Mutating a minibinder against a DUF4377 domain protein

The binder covers a surface made of a helix bearing leucines and a proline, and neighboring loops rich in polar and charged side chains. This surface belongs to a DUF4377 domain-containing protein from Pseudomonadota. Every structure here, and every gain, loss or lack of effect, is estimated by computation rather than measured.

Target: MRKIIFTAAMLLALTACKDGTDSRLMDAAKHTDFIGDPSSVQFRNVADGAPGVICGEVKYQTADGRWVEWAPFILQTRALELRDRYSDSPVDELNEKLCNP

Starting binder, 63 residues: ESMFEEFRRAALLRASVFPDPKVEEEETEDNLVITITLKSGWELISEADKDGNDVHFYHKPPQ

Computed backbone of the complex, before any changes:
């Protein structure tokens, strides 16, 4: 078992792809229609949630060329969904529990 | 494994967050719609095509 895969700052960058998360994020950027230029997308604070769920923040350019800075997202299937879209609905509870199980 | 099976699995995970949800699905050759109805009356509607493109809607219909 290679327990050195945690926390070594430079070495962690080399091992960050073991669960396929970077691959899913890159594919999601290409399949999310509100993202105008998938190659310029940046992610931060990326973490796994419930099984198969990825959460984090995304910086992206819209189709009309406007930049959106660090919008929170959830990824469950193929396309990114922006979180926190509905006040007073169950969606905030859903996204909170999927991202903080 | 088909895109619909992955989509169905994700929908069941969403449903599991809430107590006693009603889950209904309607599948055609090209499209799958899953509706999760909560005890509150809210509907969480997810729609996917066979290529894996998906959208999600959330609304509370009139009672």
């Amino acid at each position: 078992m290679r327990k050195i895969i945690f926390t070594a700052a430079m070495l962690l960058a080399l091992t960050a792809c073991k669960d396929g998360t970077d691959s899913r994020l890159m594919d999601a950027a290409k399949h999310t229609d509100f993202i105008g230029d998938p190659s310029s997308v940046q992610f931060r604070n990326v973490a796994d949630g419930a099984p198969g769920v990825i959460c984090g923040e995304v910086k992206y350019q819209t189709a009309d060329g406007r930049w959106v800075e660090w919008a929170p997202f959830i990824l469950q299937t193929r396309a990114l969904e922006l979180r926190d879209r509905y006040s007073d609905s169950p969606v905030d509870e859903l996204n909170e529990k999927l991202c903080n199980p | 494994e088909s895109m619909f099976e992955e989509f169905r699995r994700a929908a069941l995970l969403r449903a599991s967050v809430f107590p006693d949800p009603k889950v209904e699905e309607e599948e055609t050759e090209d499209n799958l719609v899953i509706t999760i109805t909560l005890k509150s009356g809210w509907e969480l509607i997810s729609e996917a095509d066979k290529d894996g493109n998906d959208v999600h809607f959330y609304h509370k219909p009139p009672q």

Each mutant alters the binder and is compared with the baseline, the best design up to that point.

Q: What does R14→F do?

A: R14, on the binder's first helix, lies against target Q76 and L94 and forms a salt bridge with E81. Predicted binding is far weaker with phenylalanine. No reliable pose emerges, perhaps because the ring cannot replace arginine's polar interactions.

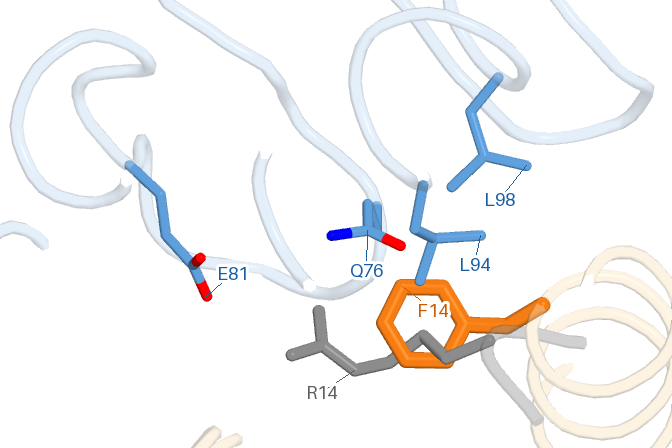
R14→F near target Q76, E81, L94 and L98, with the old side chain gray, the new one orange and target residues blue. Only one of the repeated predictions is pictured each time, with dashes for its possible hydrogen bonds; the text follows the consensus of the predictions, so the two can differ.

Q: How does R14→Y compare?

A: Replacing the same contacts with Q76, L94 and E81, this mutant ranks far worse. Its placement is uncertain too, suggesting that a hydroxyl does not make a ring resemble arginine.

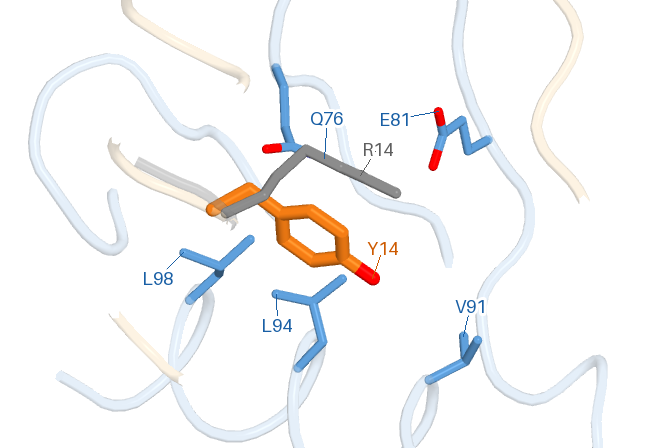
R14→Y overlaid on the baseline pose, near target Q76, E81, V91, L94 and L98.

Q: What happens with L44→W?

A: L44, on the binder's third strand, rests on target P90. The mutant underperforms in silico. It has no dependable pose, and tryptophan may be too bulky here.

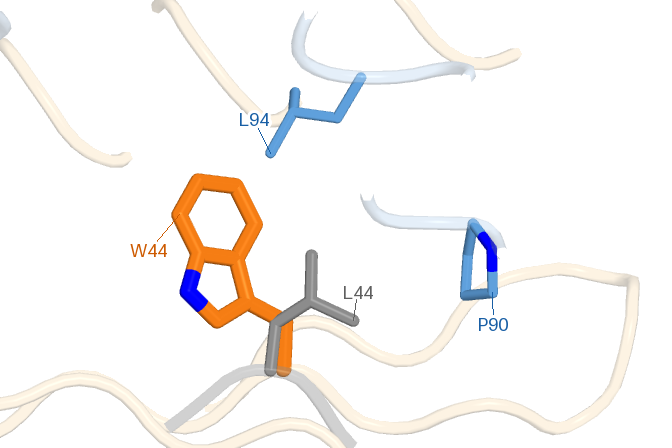
L44→W beside target P90 and L94.

Q: And R14→W?

A: This again removes the arginine touching Q76, L94 and E81, and is expected to reduce affinity. Tryptophan hydrogen-bonds to Q76 and packs against Q76, L94 and L98, which may explain a smaller loss than with the other rings. The salt bridge disappears, however, as does binder D54's hydrogen bond to target T77.

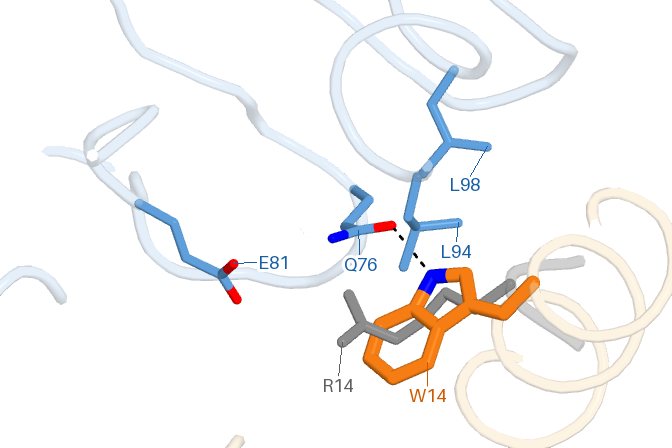
R14→W among target Q76, E81, L94 and L98.

Q: What is the effect of L38→D?

A: L38, on the second strand, also leans on target P90. The mutation is computed to be unfavorable. Aspartate makes no lasting contact, and binder F18 leaves target L94. A charge probably suits proline's nonpolar ring poorly.

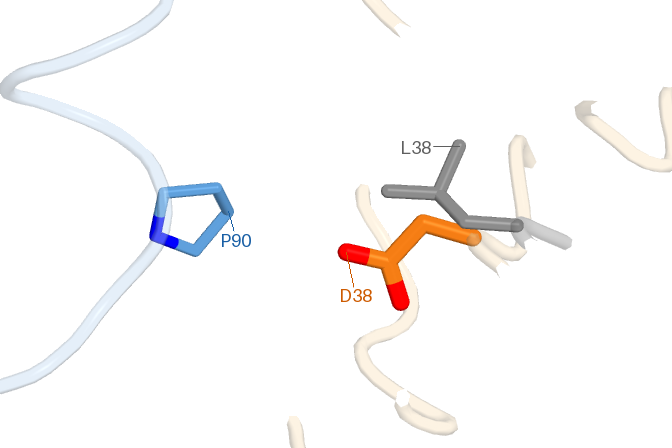
L38→D beside target P90.

Q: How does L44→A fare?

A: This shortens the third-strand leucine on P90, and predicted binding is weaker. The pose is unresolved. Since both larger and smaller replacements lose ground, leucine's size seems to matter.

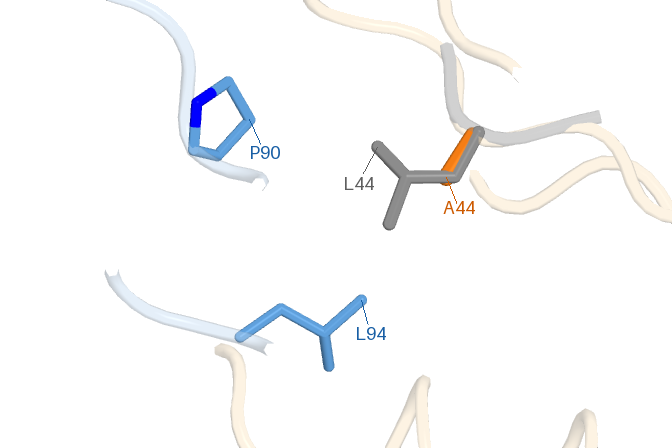
L44→A superimposed on the baseline pose, near target P90 and L94.

Q: What about M3→K?

A: M3, early in the first helix, only grazes target R78. The mutant ranks about the same and is not kept. Lysine finds no stable partner, and there was probably little to lose.

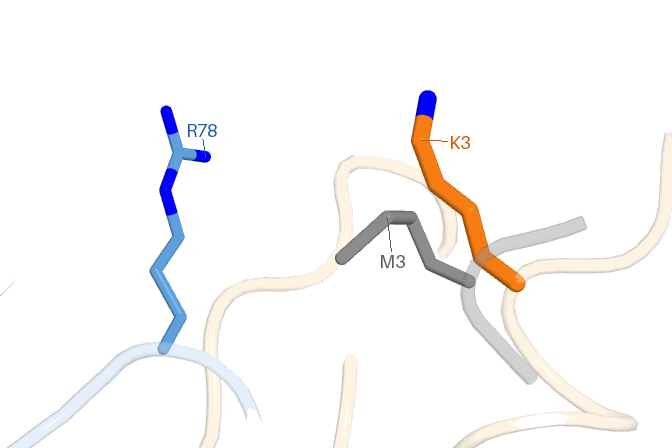
M3→K near target R78.

Q: What follows from W42→L?

A: W42, on the third strand, covers target S89 and P90. The mutation is expected to reduce affinity sharply. The binder cannot be placed with confidence, possibly because leucine lacks the broad face that tryptophan offers proline.

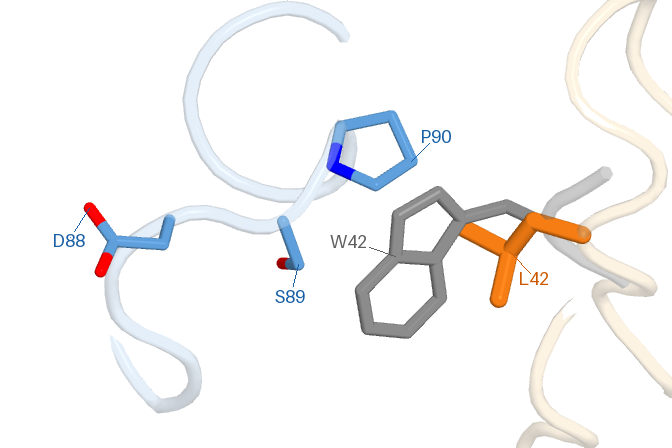
W42→L overlaid on the baseline pose, near target D88, S89 and P90.

Q: What does H56→K change?

A: H56, on the fourth strand, sits against target E81. The mutant outperforms in silico and becomes the baseline. Lysine has no persistent contact, while binder H59 takes over from Y58 on target V91. Positive charge may suit this acidic region, though no new salt bridge supports that idea.

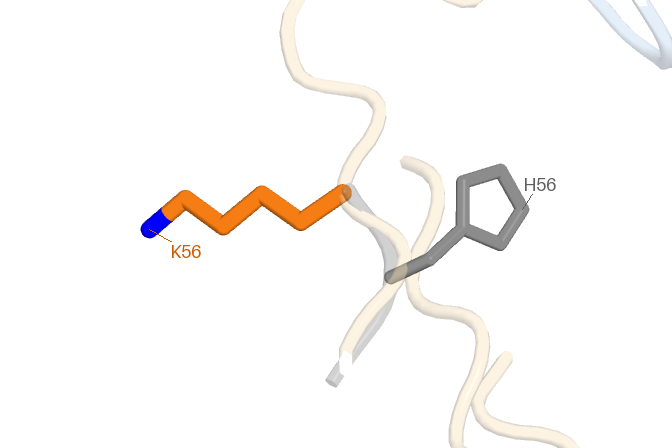
H56→K with the old binder laid onto the new pose and no target residue near enough to draw.

Q: Where does A10→E lead?

A: A10, in the first helix, just brushes target Q76 and T77. Predicted binding is much weaker. Glutamate hardly engages them either, and binder R14 stops packing on Q76, although F18 gains target E93. The longer, charged side chain may disturb R14's seating.

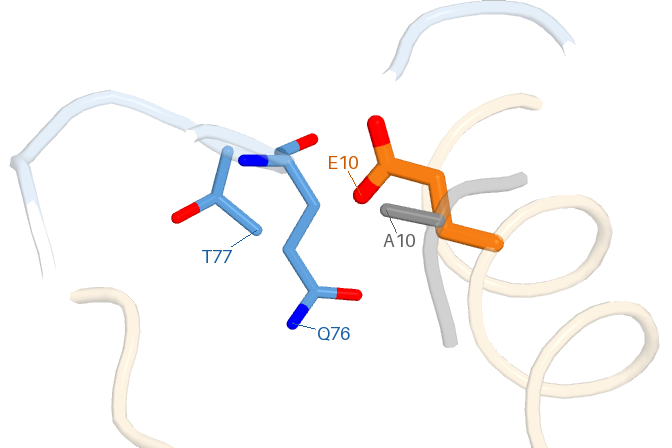
A10→E beside target Q76 and T77.

Q: And L12→A?

A: L12 is in the first helix, with no steady hold on the target. The mutation is computed to be favorable and joins H56→K in the baseline. Alanine makes no regular contact either, so the interface does not explain the gain.

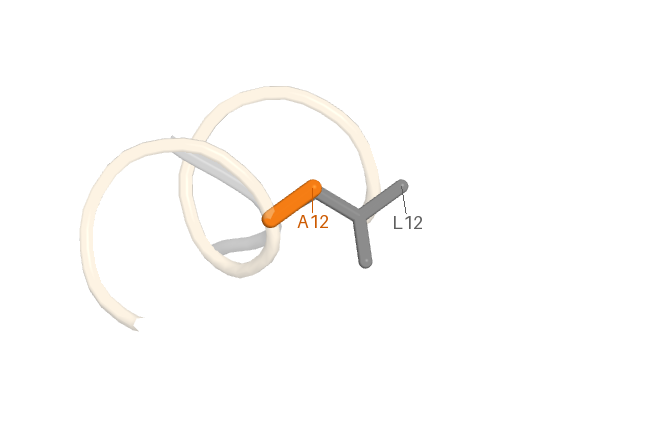
L12→A, with no target residue close enough to show.

Q: What comes of E1→L?

A: E1, at the binder's tip, has no consistent target partner. Predicted binding is essentially unchanged, and the baseline stays. Leucine also stays unengaged, and binder F57's lost contact with target L94 appears to cost little.

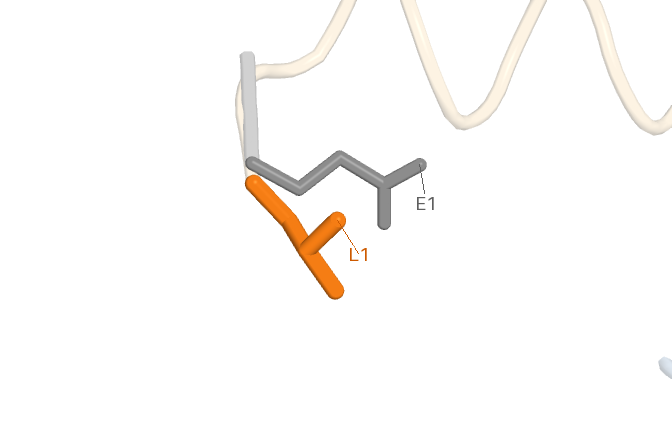
E1→L, with no target residue in drawing range.

Q: How does R14→Y behave in this baseline?

A: R14 now hydrogen-bonds to target Q76 and packs against Q76 and L94. The mutant underperforms badly in silico. Again there is no trustworthy pose. This baseline shows no E81 salt bridge, so arginine's shape and hydrogen bonding probably matter alongside its charge.

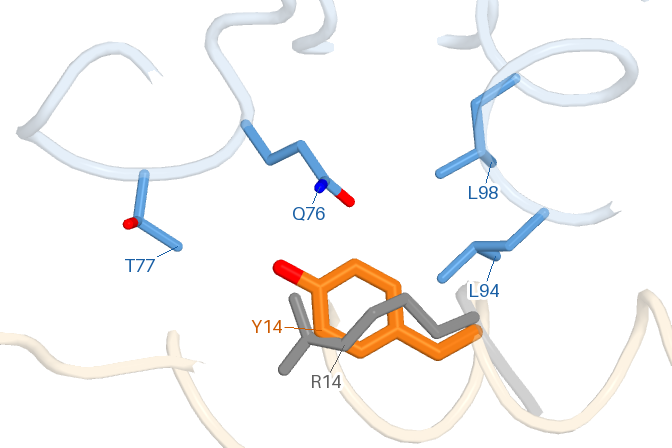
R14→Y near target Q76, T77, L94 and L98.

Q: What does A10→Y do?

A: It replaces the alanine skimming Q76 and T77, and ranks worse. Tyrosine packs against target G52, Q76 and T77 and hydrogen-bonds to the Q76 backbone, but binder R14 loses its packing on Q76 and F57 leaves L94. Both larger residues at position 10 cost that R14 contact, suggesting crowding.

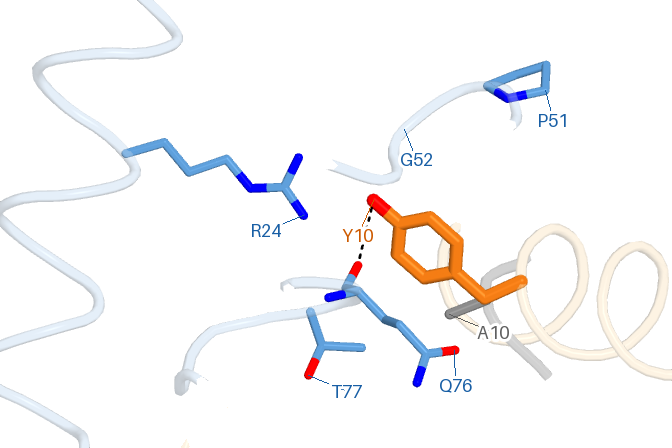
A10→Y among target R24, P51, G52, Q76 and T77.

Q: What about K39→P?

A: K39 lies in a binder loop without lasting target contacts. The mutation is computed to be strongly unfavorable. No clear pose is found. Proline restricts the backbone and might distort the loop between L38 and W42, which both meet target P90.

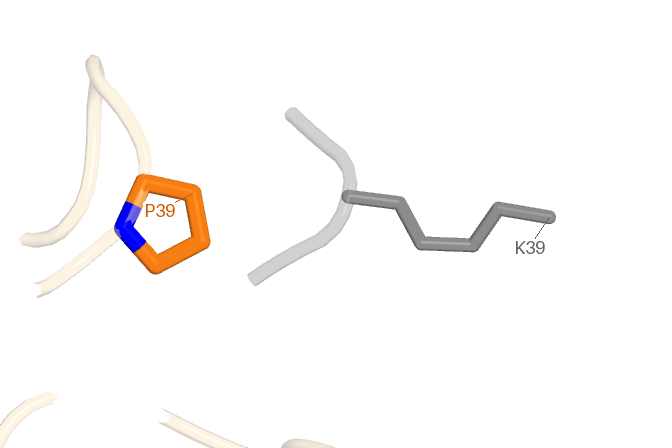
K39→P laid onto the baseline pose, with no target residue near enough to appear.

Q: What is the effect of D51→E?

A: D51, in a binder loop, has a backbone hydrogen bond with target R78. The mutation is expected to enhance affinity and is carried forward. Glutamate itself holds no steady contact, but binder E6 meets target T77, and A10 gains packing and a backbone hydrogen bond with Q76. Some contacts go, including R14's hydrogen bond to Q76. The benefit may come indirectly, from a reseated first helix.

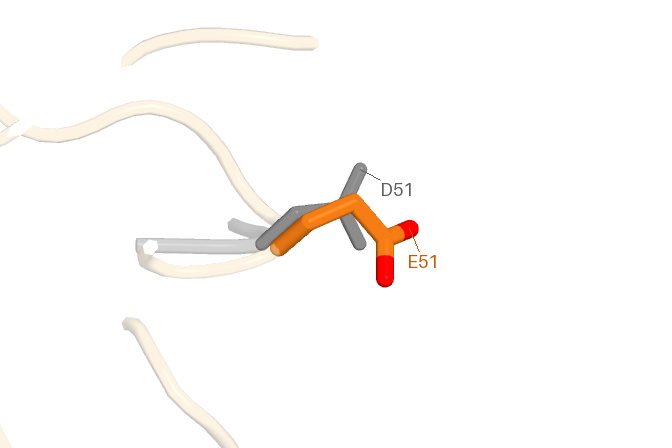
D51→E, with no target residue close enough to draw.

Q: How does binder G52→I fare?

A: This loop glycine makes only glancing contact with target R78. Predicted binding is weaker. Isoleucine settles on nothing, and binder A10 loses its Q76 contacts, although E6 gains a salt bridge with R78 and R14 regains its hydrogen bond. The loop may need glycine's flexibility.

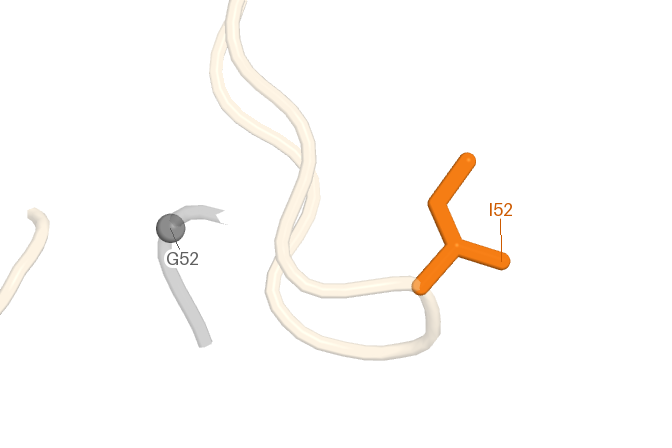
G52→I with the old binder superimposed on the new pose and no target residue within drawing range.

The best design overall is L12→A/H56→K/D51→E, which ranks far better than the start and has a confidently predicted interface.

Final binder: ESMFEEFRRAAALRASVFPDPKVEEEETEDNLVITITLKSGWELISEADKEGNDVKFYHKPPQ

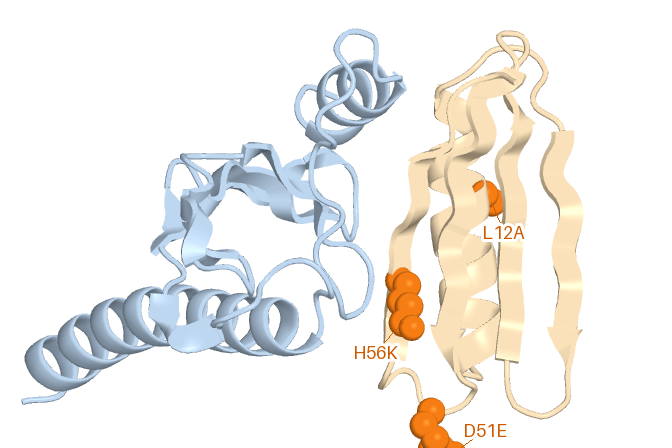
The final complex, with the target pale blue, the binder pale orange and side chains that differ from the start as orange spheres.

For this target, the predictions favor nonpolar cover along the helix. Binder L13, V17 and F18 span target E93, L94, K97 and L98, while F18, L38 and W42 gather around P90. Position 42 prefers tryptophan's broad ring, and positions 38 and 44 prefer leucine, even though L44 no longer contacts the target in the final model.

Toward the loops, the predictions favor arginine at binder position 14, touching target Q76 and L94 and pairing with E81, with a small alanine at position 10. In the final model, binder H59 also hydrogen-bonds to E81 and D84, F57 lies along target A79 to E81, and K56 reaches D33, though positions 57 and 59 are untested. Alanine at 12 and glutamate at 51 appear to help indirectly.

The changes to avoid, on these predictions, are aromatics at 14, larger residues at 10, aspartate at 38, shrinking 42, resizing 44, and proline at 39 or isoleucine at 52 in the binder's loops.